The target was the IDEAL domain-containing protein from Bacillaceae, and the binder was a nanobody of 114 residues.

Target sequence: MKQCLYVFRPFTYEKGNKGCSCHGILRFQIGEQLEVVGEPFYVDHIGWYVGVVKEGEEPFPMSADFIDELYAKDALRTSVDLSLELNYHNHKIDEALENKEEELFMKHSAAYQKIKSVLSEPALVKGR

Starting nanobody sequence: QVQLVESGGGLVQVGGSLRLSCVVSGSLFLFSTLGWYRQAPGKRREMVADIGSDGSTNYAGSVKGRFTISRDNAKKTSYLQMNNVKPEDTGVYYCRLKSSGTYWGQGTQVTVSS

This is the structural model for those sequences.
């Protein structure tokens, strides 16, 4: 099963330790996504981690606490969250059509298409 | 430090409804399958329903169409909506979190009376 997290607020993440050849600072921008891979694992004296992949690069560990914090701040959304928002907007589009409310139709159609583009476009033609 | 706390159990009449809740602490919720299991006296603990991190659900045949599992990631809560309950639904209901390990709540009693 694939689980993707979608970036809705920019953030940075320091991977690895200073002095490690794997050390680096990663920047995440709105519209990017993370794929969660594998099961969570515990790092002694530090905490829970999950493997994540950015744009098809090598997996790297990210703190589960950090991801949880980002989710609580609305910096990350799950695919389940976005699917629920699509269903909501789709319902509102149907209501607007039944009630002949053009402004609401345009509003919810725009919101629907924005979320649809985030869910459907990310890996379509980009460097597979 | 994963902790699971169930609530919502109690006495319910045959054909009635009851909703169980399980609040989860810690950072594993988003990466976990949440489940509900039940145990009647003298019987093995059996699966009732589970819901994956991707929202996919599975149900035991004996509850399909009557029970609904759901999750609220923002509240770190799993729900079991029990409708049209039957006497055989009586038992202790346990919340389960499955990730790289398995974690259980303390259980909440559901008793179906005729």
């Amino acid at each position: 099963m694939k689980q993707c997290l979608y970036v809705f607020r920019p953030f940075t993440y320091e991977k690895g330790n200073k002095g490690c050849s794997c050390h680096g600072i990663l920047r995440f921008q709105i519209g990017e996504q993370l794929e969660v891979v594998g099961e969570p694992f515990y790092v002694d004296h530090i905490g829970w981690y999950v493997g994540v992949v950015k744009e098809g690069e090598e997996p790297f560990p990210m703190s589960a606490d950090f991801i949880d914090e980002l989710y609580a701040k609305d910096a990350l959304r799950t695919s389940v969250d976005l699917s629920l928002e699509l269903n909501y907007h789709n319902h509102k589009i149907d209501e607007a059509l039944e009630n002949k409310e053009e402004e609401l139709f345009m509003k919810h159609s725009a919101a629907y298409q924005k979320i649809k583009s985030v869910l459907s476009e990310p890996a379509l033609v980009k460097g597979r | 430090q994963v902790q699971l706390v169930e609530s919502g159990g109690g006495l319910v009449q045959v054909g009635g409804s009851l909703r169980l809740s399980c609040v989860v602490s810690g950072s594993l919720f988003l990466f976990s399958t949440l489940g509900w299991y039940r145990q009647a006296p003298g019987k093995r603990r059996e699966m009732v329903a589970d819901i994956g991190s991707d929202g996919s659900t599975n149900y035991a045949g004996s509850v399909k169409g009557r029970f609904t599992i759901s999750r609220d990631n923002a509240k770190k809560t799993s729900y079991l909506q029990m409708n049209n309950v039957k006497p055989e639904d009586t038992g202790v209901y346990y919340c389960r979190l499955k990730s790289s390990g398995t974690y259980w709540g303390q259980g909440t009693q559901v008793t179906v009376s005729s």

Every structure and every binding outcome below was computed in silico; none was measured. Both chains are numbered sequentially as shown.

## Variant 1: Ser99Arg

The first substitution replaced Ser99 in CDR3 of the binder with arginine. In the starting design, this small polar side chain made only marginal contact with Glu39 and Pro40 of the target.

Against the target, the Ser99Arg variant was predicted to perform far worse than the running best, which therefore remained the starting design. The modelled complex was no longer placed with confidence, so no new contact can be assigned to Arg99. The likely problem was size: arginine is much bulkier than serine, and its opposite charge to Glu39 did not compensate.

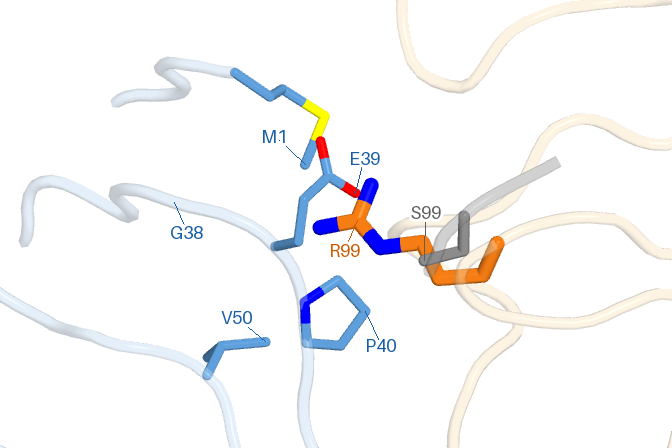
Close-up of Ser99Arg with the old side chain in gray, the new one in orange and target residues, including Glu39 and Pro40, in blue. Here and below, any dashes link polar atoms that lie close in one sampled model; the text follows the consensus of the predictions, so the two can differ.

## Variant 2: Gly26Ala/Ser56Phe/Ser100Asp

Three binder positions changed together. Gly26 in CDR1 lightly touched target Asp68, and Ser56 in CDR2 lightly touched Met1. Ser100 in CDR3 did more, as its side chain hydrogen-bonded to the backbone of Pro40.

Binding to the target under Gly26Ala/Ser56Phe/Ser100Asp was predicted to be impaired, and the variant was set aside. Ala26 and Phe56 had no lasting contact with the target. Asp100 lost the hydrogen bond and lay against Trp48 instead, while the unchanged Ser27 gained contact with Asp68. A negative charge close to Glu39 may have been unfavorable, but the three effects cannot be separated.

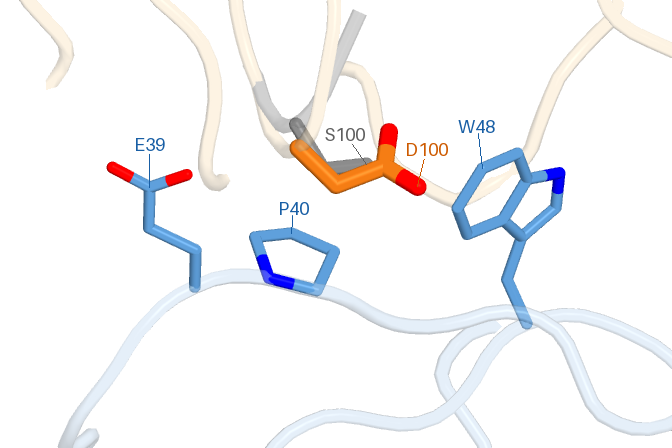
Close-up of Ser100Asp near target residues Glu39, Pro40 and Trp48.

## Variant 3: Asp54Met

Asp54 lies in CDR2, where it rested against Met1 at the start of the target chain. The substitution exchanged its short, negatively charged side chain for a longer, uncharged one.

The computed affinity flag for Asp54Met was strongly down, and the running best stood. The model did not settle on a reliable placement of the binder, so the fate of the Met1 contact is unknown. Loss of the acidic group is one possible cause, but the single contact recorded for Asp54 does not account for so large an effect.

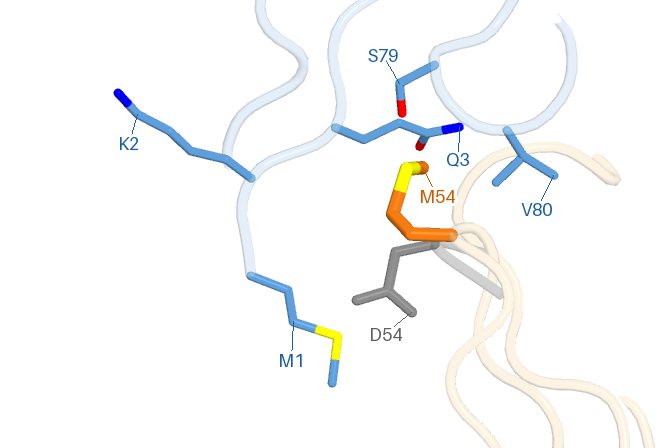
Close-up of Asp54Met, laid onto the earlier design's pose, with target residues Met1, Lys2, Gln3, Ser79 and Val80.

## Variant 4: Ser99Ala

Position 99 was substituted again, this time with alanine. Ser99 still had only its slight contact with target residues Glu39 and Pro40.

Against the target, the Ser99Ala variant was predicted to perform better than the running best, and it became the new running best. Ala99 rested more firmly against Pro40. A plausible reason is polarity: alanine is about as small as serine but lacks the hydroxyl group, which suits a nonpolar neighbor such as proline.

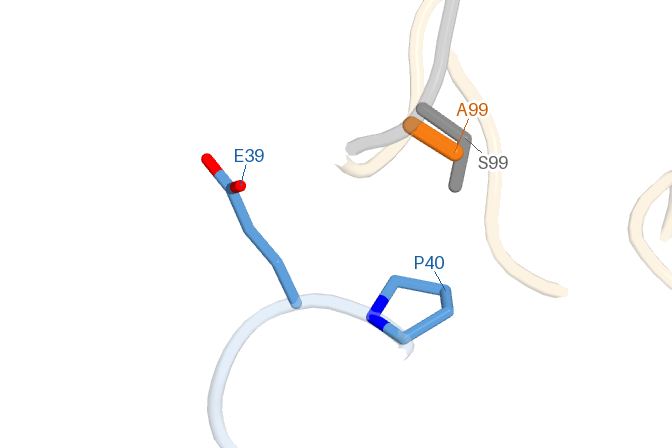
Close-up of Ser99Ala beside target residues Glu39 and Pro40.

## Variant 5: Ser100Gly

With Ala99 in place, the neighboring Ser100 was replaced by glycine. This removed the side chain that had hydrogen-bonded to the backbone of target Pro40.

Binding to the target under Ser100Gly was predicted to be improved, and the substitution was carried forward. The backbone of Gly100 now hydrogen-bonded to Glu39, and Ser27 in CDR1 also came into contact with Asp68. One polar contact had in effect been exchanged for another, and the lack of a side chain at position 100 may have made the new one easier to form.

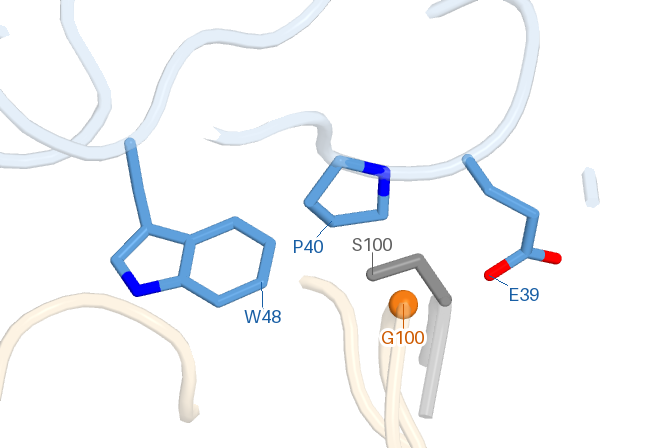
Close-up of Ser100Gly near target residues Glu39, Pro40 and Trp48.

## Variant 6: Ser53Asn

Ser53 sits in CDR2 and made slight contact with Met1, Gln3 and Val80 of the target. Asparagine kept the position polar and uncharged but offered a larger side chain.

The computed affinity flag for Ser53Asn was flat, so the running best was retained. Asn53 did lie more closely against Gln3. That modest gain in contact was apparently too small to matter, or was offset by something the contacts do not reveal.

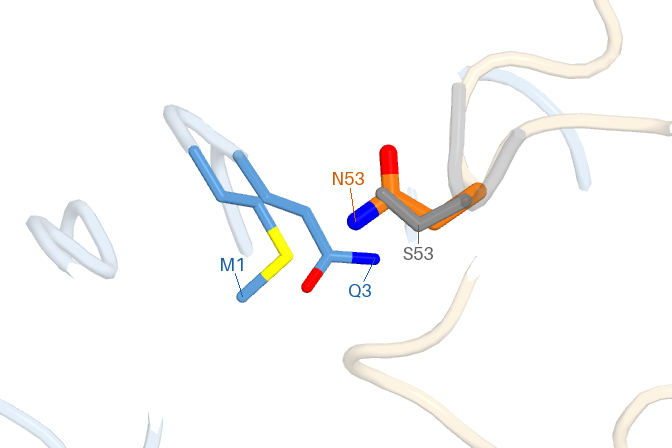
Close-up of Ser53Asn near target residues Met1 and Gln3.

## Variant 7: Phe31Asn

Phe31 in CDR1 had the broadest set of contacts in the binder, touching Val36, Pro40, Val50, Ala64 and Ile67 of the target. The substitution put a smaller, polar side chain in this largely nonpolar setting.

Against the target, the Phe31Asn variant was predicted to perform far worse than the running best, which did not change. The binder adopted a different pose, in which Asn31 rested against Trp48 alone. The likely reason is the loss of a large hydrophobic side chain from a hydrophobic site.

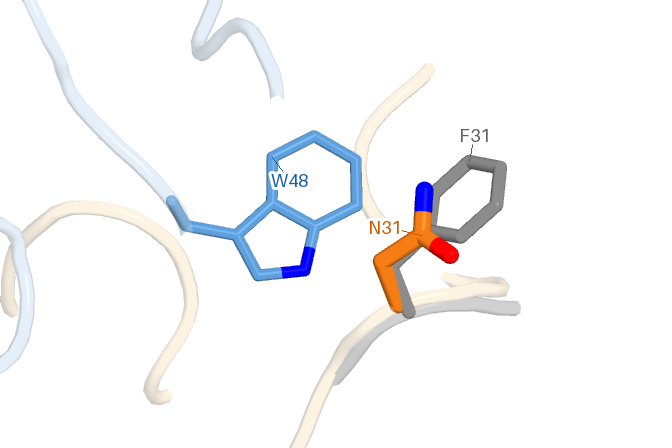
Close-up of Phe31Asn near target Trp48, with the old binder laid onto the new pose.

## Variant 8: Gly100Arg

Gly100, introduced earlier in CDR3, contacted the target through a backbone hydrogen bond to Glu39. The substitution added a long, positively charged side chain at this point.

Binding to the target under Gly100Arg was predicted to be severely impaired, and glycine was kept. The hydrogen bond disappeared, and Arg100 only grazed Glu39, Pro40 and Phe41. Opposite charges might have been expected to attract here, yet no salt bridge with Glu39 appeared in the model. The bulk of arginine was probably the greater influence.

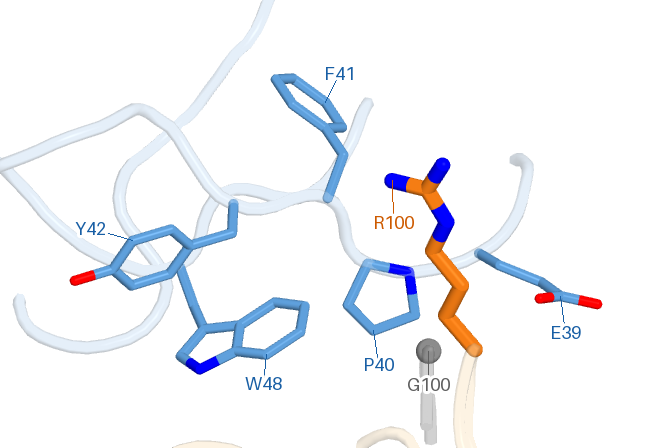
Close-up of Gly100Arg near target residues Glu39, Pro40, Phe41, Tyr42 and Trp48.

## Variant 9: Leu30Lys

Leu30 in CDR1 combined a backbone hydrogen bond to target Gln3 with side-chain contact against Tyr71. Lysine replaced this nonpolar side chain with a charged one.

The computed affinity flag for Leu30Lys was strongly down, leaving the running best in place. The binder shifted, and Lys30 kept no stable contact with the target. Ser27 also lost Asp68, Phe31 lost Pro40 and framework residue Asn73 lost Tyr71. A charged group was probably a poor replacement for leucine beside the tyrosine ring.

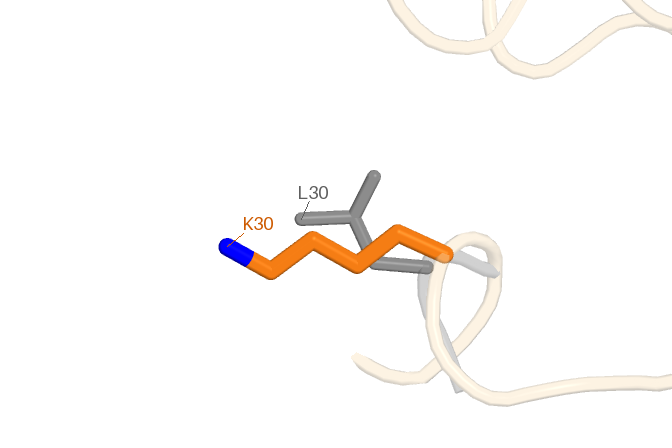
Close-up of Leu30Lys, with the old binder laid onto the new pose and no target residue close enough to be drawn.

## Variant 10: Gly26Arg/Leu28Ile/Ala99Phe

This variant combined two CDR1 substitutions with one in CDR3. Gly26 made slight contact with target Asp68, Leu28 lay against Pro40 and Trp48, and Ala99 rested against Pro40.

Against the target, the Gly26Arg/Leu28Ile/Ala99Phe variant was predicted to perform far worse than the running best, and none of its substitutions was kept. Phe99 reached Pro40, Trp48 and Val50, but Ile28 retained only Trp48 and Arg26 merely brushed Asp65. Elsewhere, Ser27 lost Ala64, Leu30 lost its hydrogen bond to Gln3 and Phe31 lost Pro40. The larger Phe99 may have displaced CDR1, though the other two substitutions could have contributed.

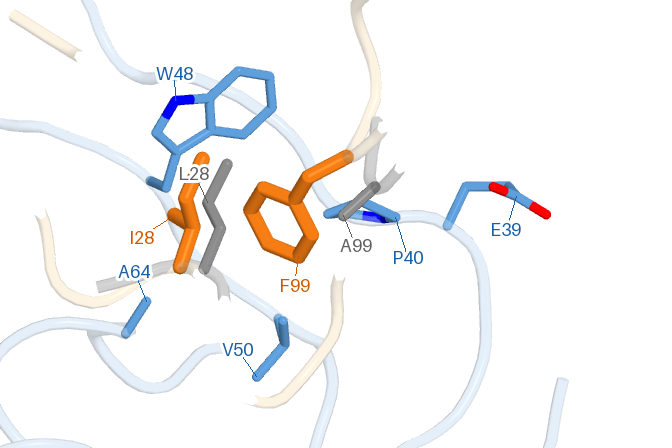
Close-up of Ala99Phe and Leu28Ile near target residues Glu39, Pro40, Trp48, Val50 and Ala64.

## Variant 11: Ser27Met/Leu30Met/Thr33Met

Three CDR1 residues were changed to methionine. Ser27 touched Ala64, Asp65 and Asp68 of the target and hydrogen-bonded to Asp65. Leu30 held Gln3 through its backbone and lay against Tyr71, while Thr33 had slight contact with Met1.

Binding to the target under Ser27Met/Leu30Met/Thr33Met was predicted to be impaired, so the running best stood. Met30 kept both of its predecessor's contacts and added Ile67, and Lys98 gained a salt bridge with Glu39. Met27, however, lost the hydrogen bond and touched only Trp48 and Asp65, and Met33 had no stable contact. The loss of a polar group facing two aspartates is a likely factor, although the variant does not isolate it.

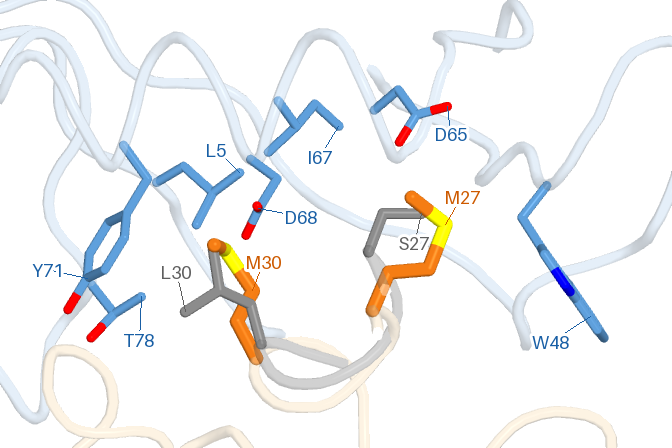
Close-up of Leu30Met and Ser27Met near target residues including Trp48, Asp65, Ile67, Asp68 and Tyr71.

## Variant 12: Ser27Asn/Ser32Ala/Ser53Pro

Two CDR1 substitutions were joined by one in CDR2. Ser27 had the contacts with Ala64, Asp65 and Asp68 described above, including its hydrogen bond to Asp65. Ser32 had no stable contact with the target, and Ser53 only skimmed Met1, Gln3 and Val80.

The computed affinity flag for Ser27Asn/Ser32Ala/Ser53Pro was up, and all three substitutions entered the new running best. Asn27 reproduced every contact of Ser27, and Ala32, like Ser32, had none. The visible change was at Pro53, which lay against Met1 and Gln3 and formed a backbone hydrogen bond to Gln3. This may explain the gain, but the substitutions were not tested separately.

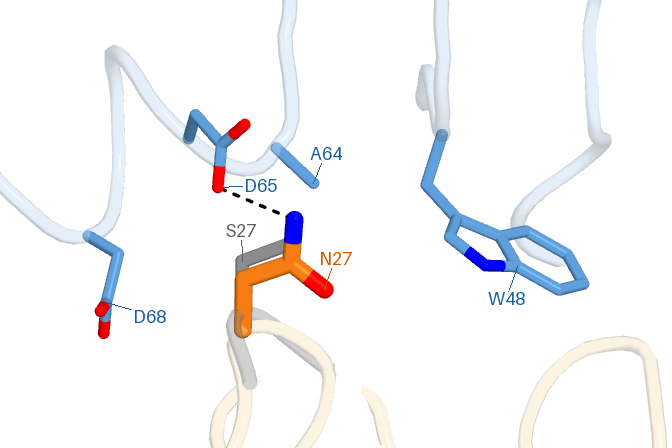
Close-up of Ser27Asn near target residues Trp48, Ala64, Asp65 and Asp68.

## Variant 13: Leu28Ile/Ala99Ser/Gly100Leu

Leu28 in CDR1 touched Pro40 and Trp48 of the target. In CDR3, Ala99 rested against Pro40, and the backbone of Gly100 hydrogen-bonded to Glu39. This variant returned position 99 to serine while changing the other two residues.

Against the target, the Leu28Ile/Ala99Ser/Gly100Leu variant was predicted to perform far worse than the running best, which was left unaltered. Ile28 kept Trp48 but not Pro40, and Ser99 fell back to slight contact with Glu39 and Pro40. Leu100 lay against Pro40 and Phe41 without the hydrogen bond to Glu39. The added bulk at position 100 was a probable contributor among the three.

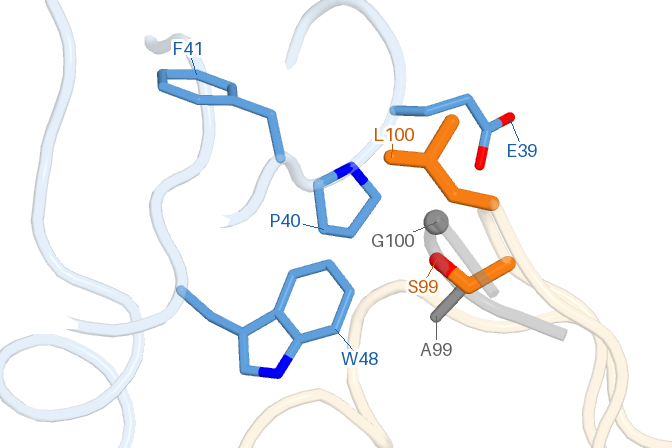
Close-up of Gly100Leu and Ala99Ser near target residues Glu39, Pro40, Phe41 and Trp48.

## Variant 14: Asn27Lys/Phe31Ile/Ala99Tyr

Asn27 touched Ala64, Asp65 and Asp68 of the target and hydrogen-bonded to Asp65. Phe31 spanned its five mostly nonpolar neighbors, and Ala99 lay against Pro40. All three residues were replaced at once.

Binding to the target under Asn27Lys/Phe31Ile/Ala99Tyr was predicted to be severely impaired, and the running best was kept. Lys27 formed a salt bridge with Asp65, Tyr99 touched Pro40 and Trp48, and the backbone of Leu28 hydrogen-bonded to Asp68. Against these gains, Ile31 retained only Val50, Leu28 lost Pro40, Lys76 lost its salt bridge with Asp68 and Gly100 lost its hydrogen bond to Glu39. The smaller side chain at position 31 probably contributed to the failure.

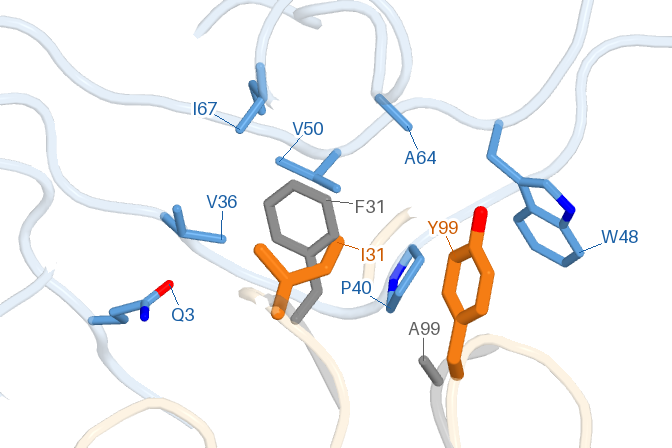
Close-up of Phe31Ile and Ala99Tyr near target residues including Val36, Pro40, Trp48, Val50 and Ile67.

## Variant 15: Phe31Val

Here Phe31 was substituted alone. Valine is hydrophobic, like phenylalanine, but smaller and not aromatic. Phe31 still contacted Val36, Pro40, Val50, Ala64 and Ile67 of the target.

The computed affinity flag for Phe31Val was down, and phenylalanine stayed in the running best. Val31 kept only Pro40, and Asn27 lost its contact with Asp68. Hydrophobic character alone was apparently insufficient; the size of phenylalanine also seemed to matter.

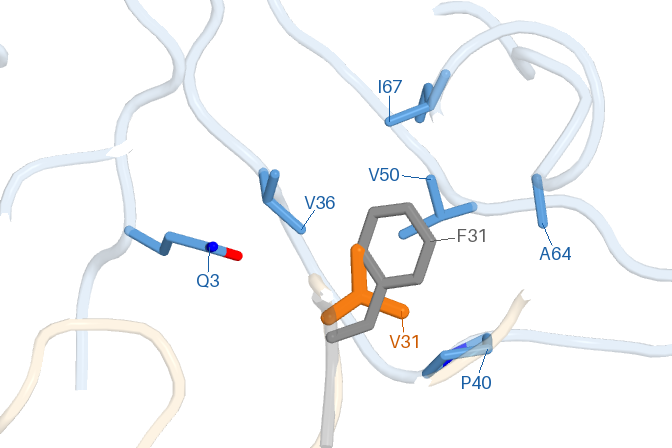
Close-up of Phe31Val near target residues Val36, Pro40, Val50, Ala64 and Ile67.

## Variant 16: Leu30Phe

Leu30 retained its backbone hydrogen bond to target Gln3 and its side-chain contact with Tyr71. The substitution kept the position hydrophobic but introduced a larger, aromatic side chain.

Against the target, the Leu30Phe variant was predicted to perform far worse than the running best, and leucine was retained. The complex could not be modelled with confidence, so the contacts of Phe30 are undefined. Phenylalanine may simply have been too large for this position.

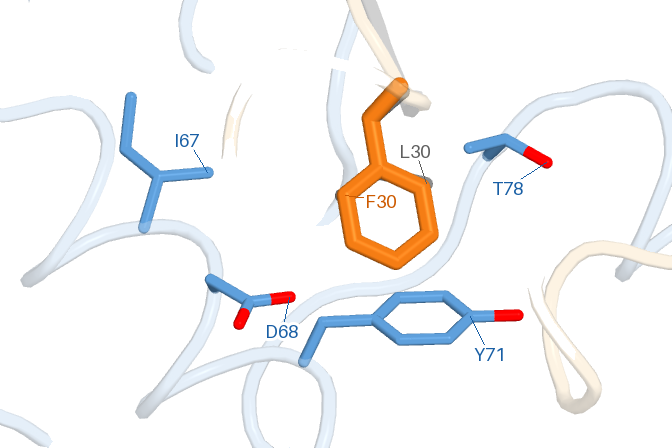
Close-up of Leu30Phe near target residues Ile67, Asp68, Tyr71 and Thr78.

## Variant 17: Gly100Ile

Gly100 was replaced by isoleucine, a branched hydrophobic residue. The glycine had continued to hydrogen-bond to target Glu39 through its backbone.

Binding to the target under Gly100Ile was predicted to be severely impaired, and glycine remained. Ile100 lay against Pro40 and Trp48, but the hydrogen bond to Glu39 was gone and Asn27 lost contact with Asp65. The added hydrophobic contact evidently did not repay these losses, which again suggests that bulk was poorly tolerated here.

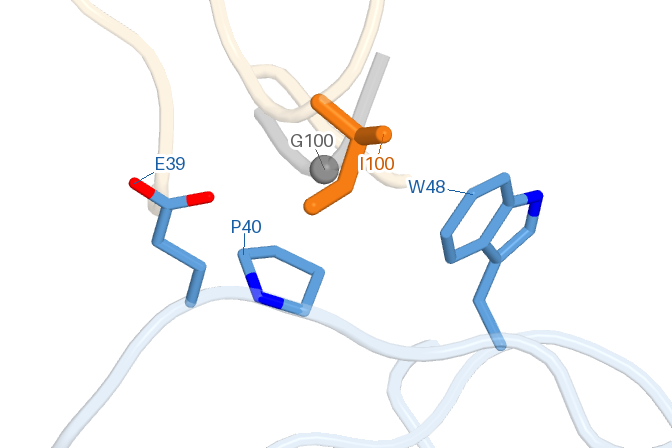
Close-up of Gly100Ile near target residues Glu39, Pro40 and Trp48.

## Final design

The overall best was the Ser27Asn/Ser32Ala/Ser53Pro/Ser99Ala/Ser100Gly design, which was predicted to bind far better than the starting nanobody.

Final nanobody sequence: QVQLVESGGGLVQVGGSLRLSCVVSGNLFLFATLGWYRQAPGKRREMVADIGPDGSTNYAGSVKGRFTISRDNAKKTSYLQMNNVKPEDTGVYYCRLKAGGTYWGQGTQVTVSS

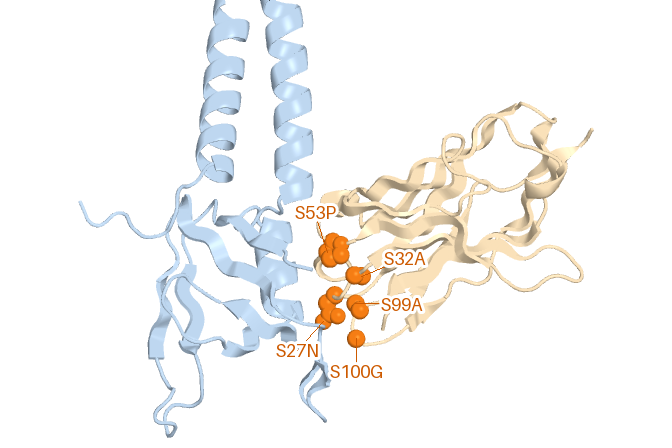
The whole final complex, with the target in pale blue, the binder in pale orange and the side chains that differ from the start shown as orange spheres.

## What this target appeared to want from a binder

The predictions favored a large aromatic residue at position 31, where Phe31 met Val36, Pro40, Val50, Ala64 and Ile67 of the target. Asparagine and valine each did worse alone, and isoleucine failed in combination. Position 30 favored leucine beside Tyr71: lysine and phenylalanine both did far worse, while methionine kept the contacts but was tested only within a losing combination. Leu28 was best left alone, since both variants carrying isoleucine there did far worse, though never in isolation.

In CDR3, the predictions favored small residues. Ala99 suited Pro40, whereas arginine failed alone and phenylalanine and tyrosine failed in combinations. Gly100 left its backbone free to hydrogen-bond to Glu39, and arginine and isoleucine there were both strongly unfavorable.

Near Asp65 and Asp68, a small polar residue at position 27 was favored, with serine and asparagine making the same contacts. Lysine and methionine appeared only in losing combinations. Lys76, which was never varied, supplied a positive charge to Asp68. In CDR2, Asp54 was worth keeping, and proline at position 53 was promising, although its benefit was not separated from that of its companions.

Above all, the predictions advised against adding bulk to the tip of CDR3 or placing polar or charged groups at positions 30 and 31. New contacts alone were a poor guide, because several variants gained them and were still predicted to bind less well.